# Editing a minibinder against single-stranded DNA-binding protein

The target was single-stranded DNA-binding protein from Pseudomonadota: MRSTNLFIVRGYTGADAKGFDGGKVAKVSVATNRVWTDRKSGERKEATDWVTITILNEKIAKWAAENVRKGDPVYAECRVAERNYEKDGKTIYTTDIIASVFDRLAPSQAGADED

The starting binder had 94 residues: DDISALAIVEAHALITIGGYRVNATAFLDKKDGDNLMLNARIRDEDGNRVENVQAESDDGKLDSFSYDGKVLSRADLREIAAIAVAEARREAAQ

Here is the predicted structure of the unmutated complex.
């Protein structure tokens, strides 16, 4: 049977990407915005959702840790995986969001020369 | 095979401060205890997420934050960081 596990996010970073294990692993916090109209009040509502992306590809992780800065627009394609561990007799569950694609978008290049 | 768990200690703290509820996560490099990252997700009394704050460090100190100063003071953020990092260091010592 063919399986699909894909999480896609396009948003802005909350801080510089952070490298671990000599830069072999990186973590990047990404914000996305939701906007809707509240049915009861008719008001425009906004909310920000945050996810932390883990980059395990060493080349991409080192690049991100060196180049991705707070407020950068980014795009990622990820897999989502749950893991667990034991602590004080309890099972603790953690969700990893692991990028297979991670790109910095180039917002500062908007309006690039058309000449 | 979980390369991330072998390289990074992840610890969580739930903190109530200044009338806000904070879910703080600290990440500690297993090979370099001075290499840290913090995420703090801040909710008001109604449970609405009102702020996300990040900090990172290469020297073991989390005293520079990516916050906009909307709801918690720098002193409160330092306290949150201290609690979460202490939990991460406790986990790393096991």
């Amino acid at each position: 049977m063919r399986s699909t596990n894909l999480f896609i996010v396009r948003g802005y970073t909350g801080a510089d990407a952070k490298g671990f294990d000599g830069g072999k692993v990186a973590k990047v916090s990404v914000a996305t915005n939701r906007v809707w109209t509240d049915r009861k009040s008719g008001e425009r509502k906004e909310a920000t959702d945050w996810v932390t992306i883990t980059i395990l590809n060493e080349k991409i992780a080192k690049w991100a840790a060196e180049n991705v800065r707070k407020g950068d627009p980014v795009y990622a394609e990820c897999r989502v995986a749950e893991r667990n561990y034991e602590k004080d007799g309890k099972t603790i569950y953690t969700t990893d969001i692991i990028a297979s694609v991670f790109d910095r978008l180039a917002p500062s290049q908007a309006g690039a020369d058309e000449d | 095979d979980d390369i991330s768990a072998l390289a990074i200690v992840e610890a969580h703290a739930l903190i109530t401060i200044g009338g806000y509820r904070v879910n703080a996560t600290a990440f500690l490099d297993k090979k370099d205890g001075d290499n840290l990252m913090l995420n703090a997700r801040i909710r008001d009394e109604d449970g609405n997420r009102v702020e996300n704050v990040q900090a990172e460090s290469d020297d073991g100190k989390l005293d520079s934050f990516s916050y906009d100063g909307k709801v918690l003071s720098r002193a409160d953020l330092r306290e949150i960081a201290a609690i979460a990092v202490a939990e991460a260091r406790r986990e790393a010592a096991q």

The site lay mainly on the target's strands, where aromatic F20 and W50 sat among polar S29 and T52 and basic K18, K27, R83 and K87. Binder I8 and F27 rested against target F20 and K27, while binder acids, including E10, D58 and E87, formed salt bridges. All structures and binding outcomes described here were computational predictions, not measurements.

## Step 1: F27->W/D29->N

The sequence containing F27->W/D29->N was predicted to bind much more loosely than the start, which remained the running best. Both original strand 2 residues had touched target F20, and binder D29 had hydrogen-bonded to the backbone of target D21. The variant could not be placed reliably, so the effects of added bulk and lost charge were unresolved.

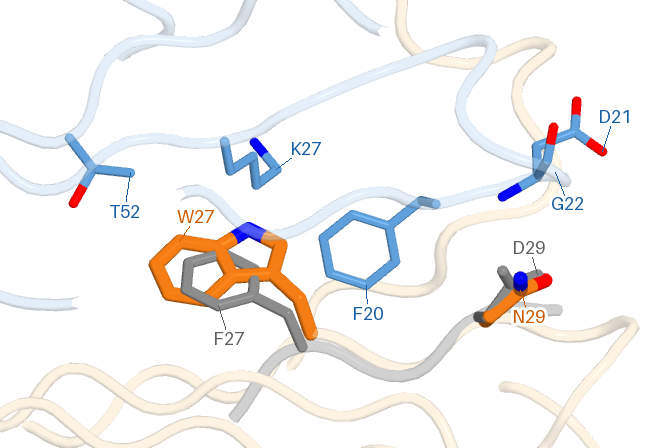
F27->W/D29->N, with old side chains gray, new ones orange, and target residues, including F20, D21 and K27, blue. Here and below, any dashes link polar atoms that lie close in one sampled model; the text follows the consensus of the predictions, so the two can differ.

## Step 2: I8->R/E91->R

Carrying I8->R/E91->R, the binder was severely impaired in predicted binding and was discarded. No dependable complex emerged. Charge repulsion was a plausible cause, since I8 in strand 1 had lain against target F20 and K27, and E91 in helix 2 had paired with target K87.

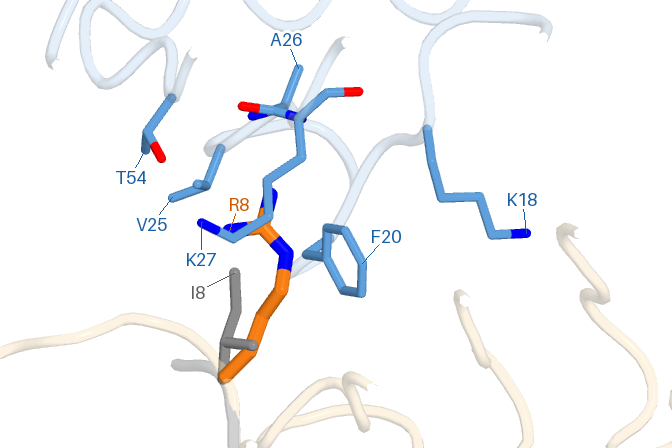
I8->R overlaid on the earlier pose, near target F20 and K27.

## Step 3: S4->L/F27->Y

S4->L/F27->Y produced tighter predicted binding and became the running best. In helix 1, S4 had only grazed target T54 and L56, whereas leucine packed against both and against target D96. Tyrosine retained phenylalanine's contacts with target F20 and K27. The larger nonpolar surface of leucine was the likelier explanation, although neither edit was tested alone.

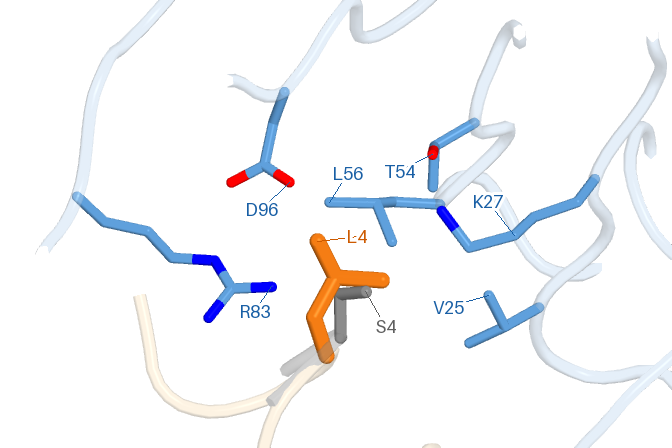
S4->L beside target T54, L56 and D96.

## Step 4: I3->V/N52->H

I3->V/N52->H was likely a wash and was not retained. Either side chain at position 3, in helix 1, merely brushed target V25 and L56, and either at position 52, in strand 4, lay against target W50. Binder S66 lost its hydrogen bond to the backbone of target G14.

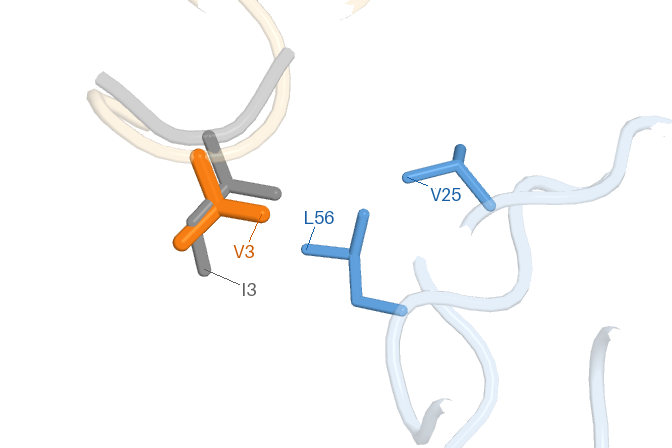
I3->V beside target V25 and L56.

## Step 5: E10->Y/Q94->Y

The variant E10->Y/Q94->Y showed a large loss of predicted affinity and was dropped. In strand 1, E10 had formed a salt bridge with target R83 and a hydrogen bond with target T94, while the binder's terminal Q94 had hardly reached the target. This made the lost carboxylate the stronger suspect, though the variant's placement was uncertain.

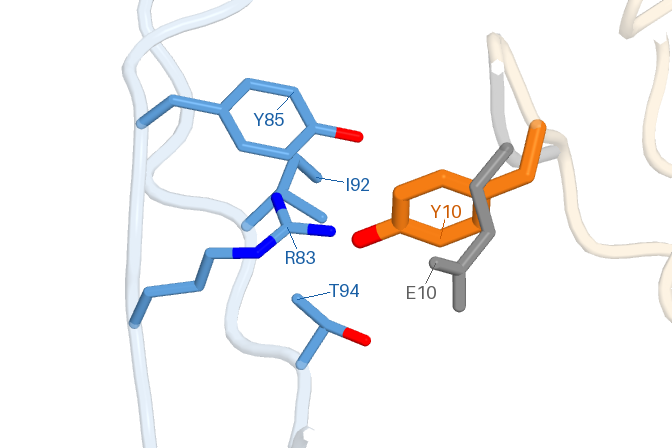
E10->Y overlaid on the earlier pose, near target R83, Y85 and T94.

## Step 6: Y27->W/L36->Q/E87->D

The sequence containing Y27->W/L36->Q/E87->D was predicted to bind far more loosely and was rejected, with no credible bound structure. L36 in strand 3 had scarcely met target K18, while E87 in helix 2 had paired with target K87, a link that shorter aspartate might strain. Tryptophan at binder position 27 again accompanied a large loss, suggesting, without proving, crowding against target F20 and K27.

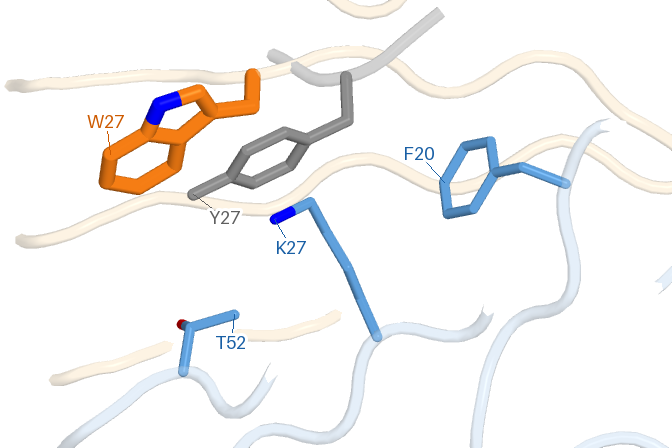
Y27->W overlaid on the earlier pose, near target F20, K27 and T52.

## Step 7: Y27->F/Q54->D/E56->S

Carrying Y27->F/Q54->D/E56->S, the binder improved in predicted binding and became the running best. The restored F27 kept the same partners. In strand 4, Q54 had leaned on target W50, whereas aspartate hydrogen-bonded to target S29. Binder S56 preserved contact with target K18 while removing a negative charge near target D16, and binder R41 gained a hydrogen bond to target T52. Better polar pairing and reduced repulsion may both have contributed.

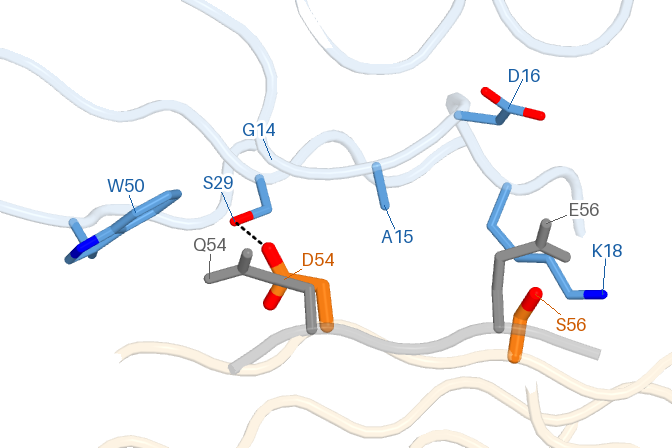
Q54->D/E56->S beside target D16, K18, S29 and W50.

## Step 8: M37->Y/R41->E/N52->T

M37->Y/R41->E/N52->T produced much looser computed binding and was set aside. In strand 3, tyrosine kept methionine's contacts with target K18 and F20 but not K27. Glutamate gave up arginine's hydrogen bonds to target S29 and T52 and its packing against W50, which the new threonine still touched. Binder N39 also lost its bond to target T52. These losses apparently outweighed a contact gained between binder L4 and target L56.

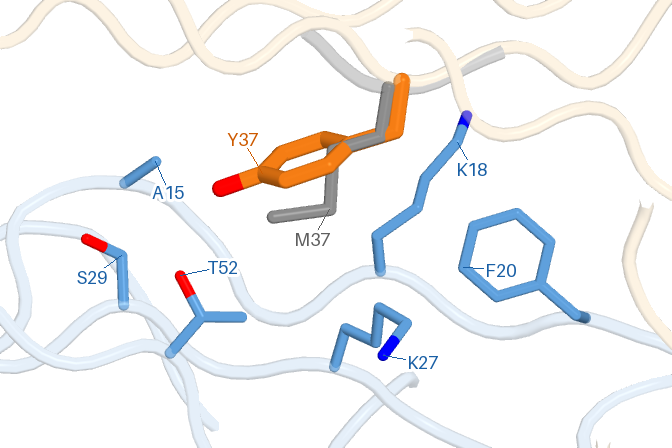
M37->Y beside target K18, F20 and K27.

## Step 9: F27->R

F27->R was likely a major setback and was not kept. The complex could no longer be modelled with confidence. As a lone edit, it implicated binder position 27 directly: arginine probably replaced the ring poorly against target F20 while bringing positive charge toward target K27.

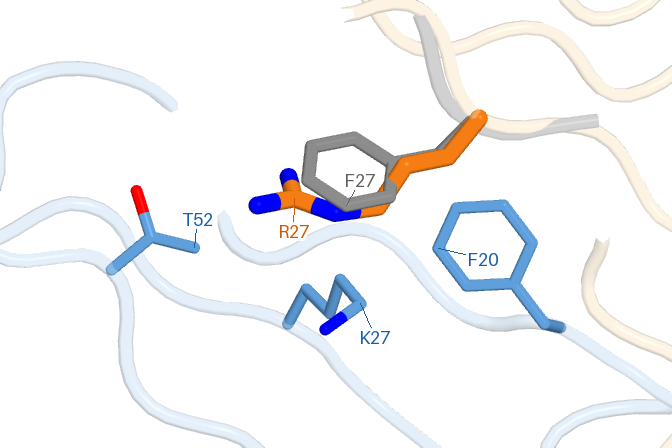
F27->R overlaid on the earlier pose, near target F20, K27 and T52.

## Step 10: L4->S/E10->D/N52->T

The variant L4->S/E10->D/N52->T suffered a large predicted affinity loss and was discarded. Serine surrendered leucine's packing against target T54 and D96. Aspartate kept the salt bridge to target R83 and no longer lay near the like charge of D96, but lost hydrogen bonds to target Y85 and T94. Threonine still met target W50. Reduced reach at binder positions 4 and 10 could explain the result, although N52->T, shared with step 8, could not be cleared.

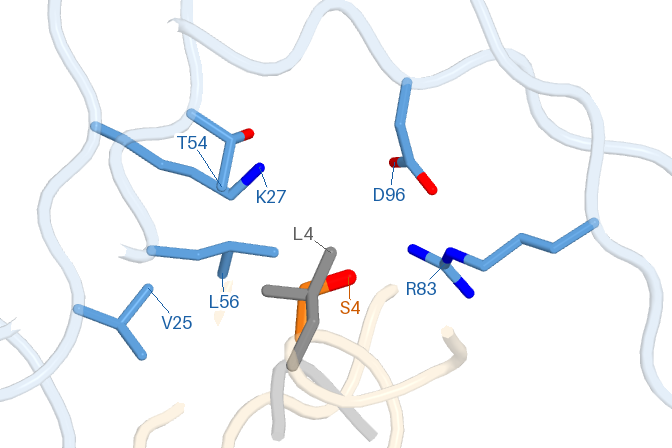
L4->S beside target T54, L56 and D96.

## Step 11: E10->L/D58->P/D68->Q

The sequence containing E10->L/D58->P/D68->Q was predicted to bind much more loosely and was dropped. Binder E10 and the loop residues D58 and D68 had formed salt bridges with target R83, K18 and K70, respectively. Removing these acids presumably weakened attraction to the basic site, and proline may have distorted its loop, but no trustworthy structure was available to check.

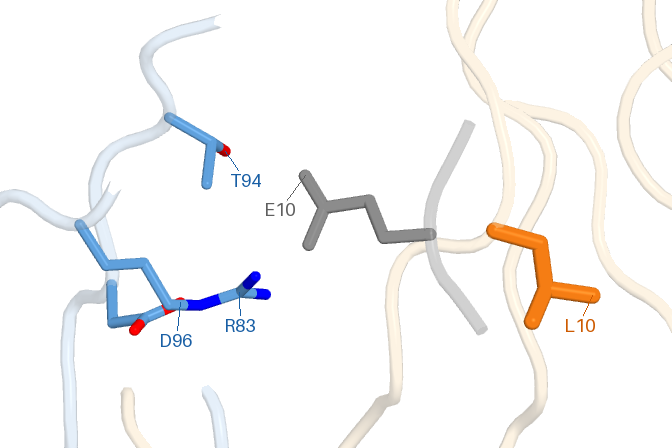
E10->L overlaid on the earlier pose, near target R83, T94 and D96.

## Step 12: N52->H

Carrying N52->H, the binder improved in predicted binding and became the running best. Histidine stayed against target W50 and added a hydrogen bond to target S29, consistent with a ring that offers both flat surface and polar nitrogens. Binder D54 gained contact with target A15, while binder R41 lost its bond to target T52. The same edit had brought no gain in step 4, perhaps because I3->V offset it or because binder D54 and S56 were not yet present.

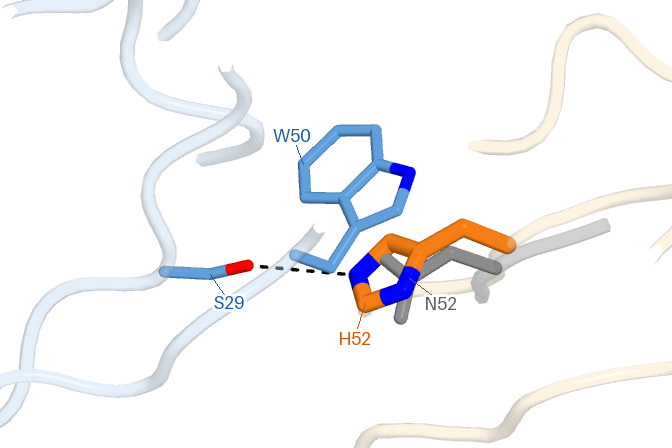
N52->H beside target S29 and W50.

## Step 13: D29->E/M37->V

D29->E/M37->V produced far looser predicted binding and was rejected. With the binding geometry undetermined, the cause remained open. Longer glutamate might have disrupted the hydrogen bond to the backbone of target D21, and short, branched valine might not have spanned target K18, F20 and K27 as methionine had.

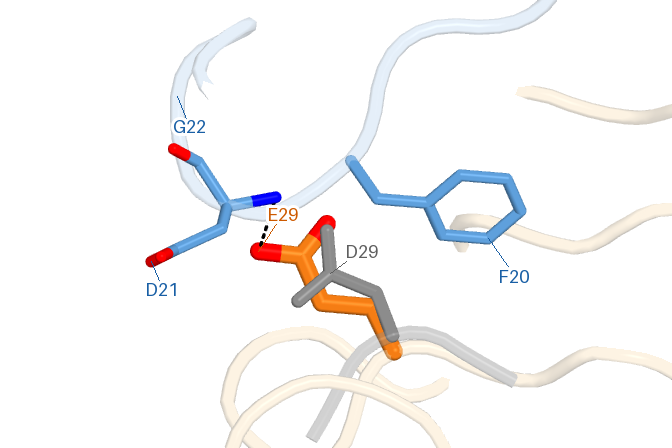
D29->E beside target F20, D21 and G22.

## Step 14: Y67->A/D68->E

Y67->A/D68->E was likely neutral, and the running best stood. In this binder loop, neither tyrosine nor alanine engaged the target steadily, and glutamate lost only aspartate's marginal contact with target K70. Elsewhere, binder A7 gained packing against target V25, while binder S66 lost it against target K70.

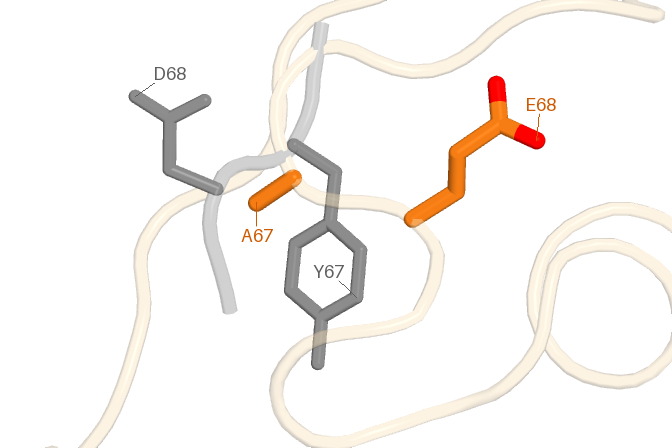
Y67->A/D68->E, with the old binder overlaid on the new pose and no target residue near enough to draw.

## Step 15: Y67->A

The variant Y67->A showed roughly equal predicted affinity and was not adopted. Position 67 again made no lasting target contact, and binder S66 again ceased packing against target K70. Both the tyrosine ring and that peripheral contact therefore seemed dispensable.

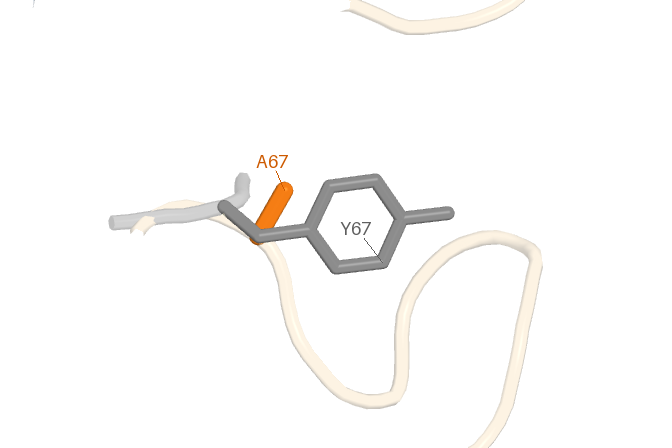
Y67->A, with no target residue near enough to draw.

## Step 16: L4->R/N35->V/S57->F

The sequence containing L4->R/N35->V/S57->F was predicted to bind far more loosely and was discarded, lacking a convincing bound arrangement. Arginine put charge where leucine had packed against target T54 and D96. In strand 3, valine could not reproduce asparagine's hydrogen bonds to target K18 and the G19 backbone. In strand 4, phenylalanine might have disturbed the bond from the S57 backbone to target K18. Any of these could have been responsible.

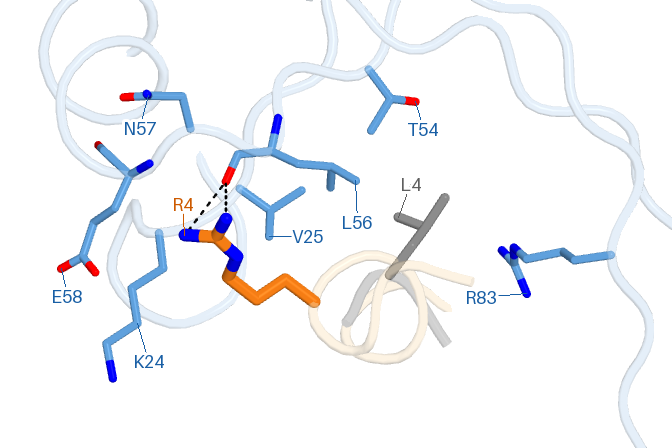
L4->R beside target T54, L56 and R83.

## The design carrying S4->L/N52->H/Q54->D/E56->S

The overall best came from step 12: DDILALAIVEAHALITIGGYRVNATAFLDKKDGDNLMLNARIRDEDGNRVEHVDASSDDGKLDSFSYDGKVLSRADLREIAAIAVAEARREAAQ

Its interface was modelled with confidence, and its predicted binding far exceeded that of the start.

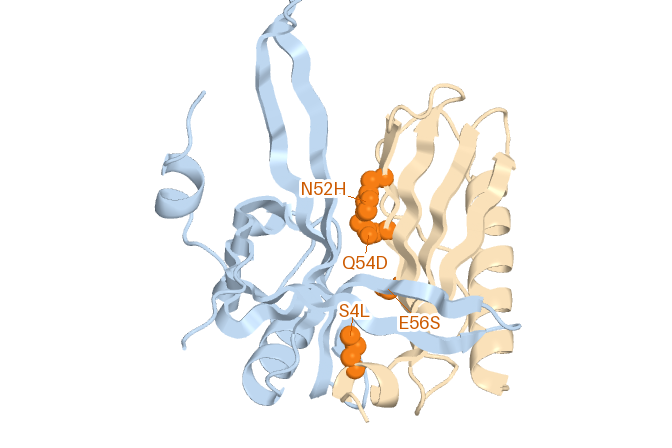
The final complex, with the target pale blue, the binder pale orange and side chains differing from the start as orange spheres.

## What the target wanted from a binder

The predictions favored a nonpolar core of binder I8, F27 and M37 around target F20 and K27, extended by leucine at position 4 against target T54. Tyrosine also appeared acceptable at binder position 27. Along strand 4, they favored H52 against target W50 and S29, D54 bonding to target S29, and a small, neutral residue at position 56 near target D16. They also favored retaining binder E10 and D58 opposite target R83 and K18, along with the hydrogen-bonding D29, N35 and N39.

The changes to avoid were arginine at the binder's nonpolar contacts, probably tryptophan at position 27, and removal of acids facing the target's basic residues. Among these preferences, only histidine at position 52 and the penalty for arginine at position 27 were isolated by single edits; the rest were inferred from contacts and combined edits.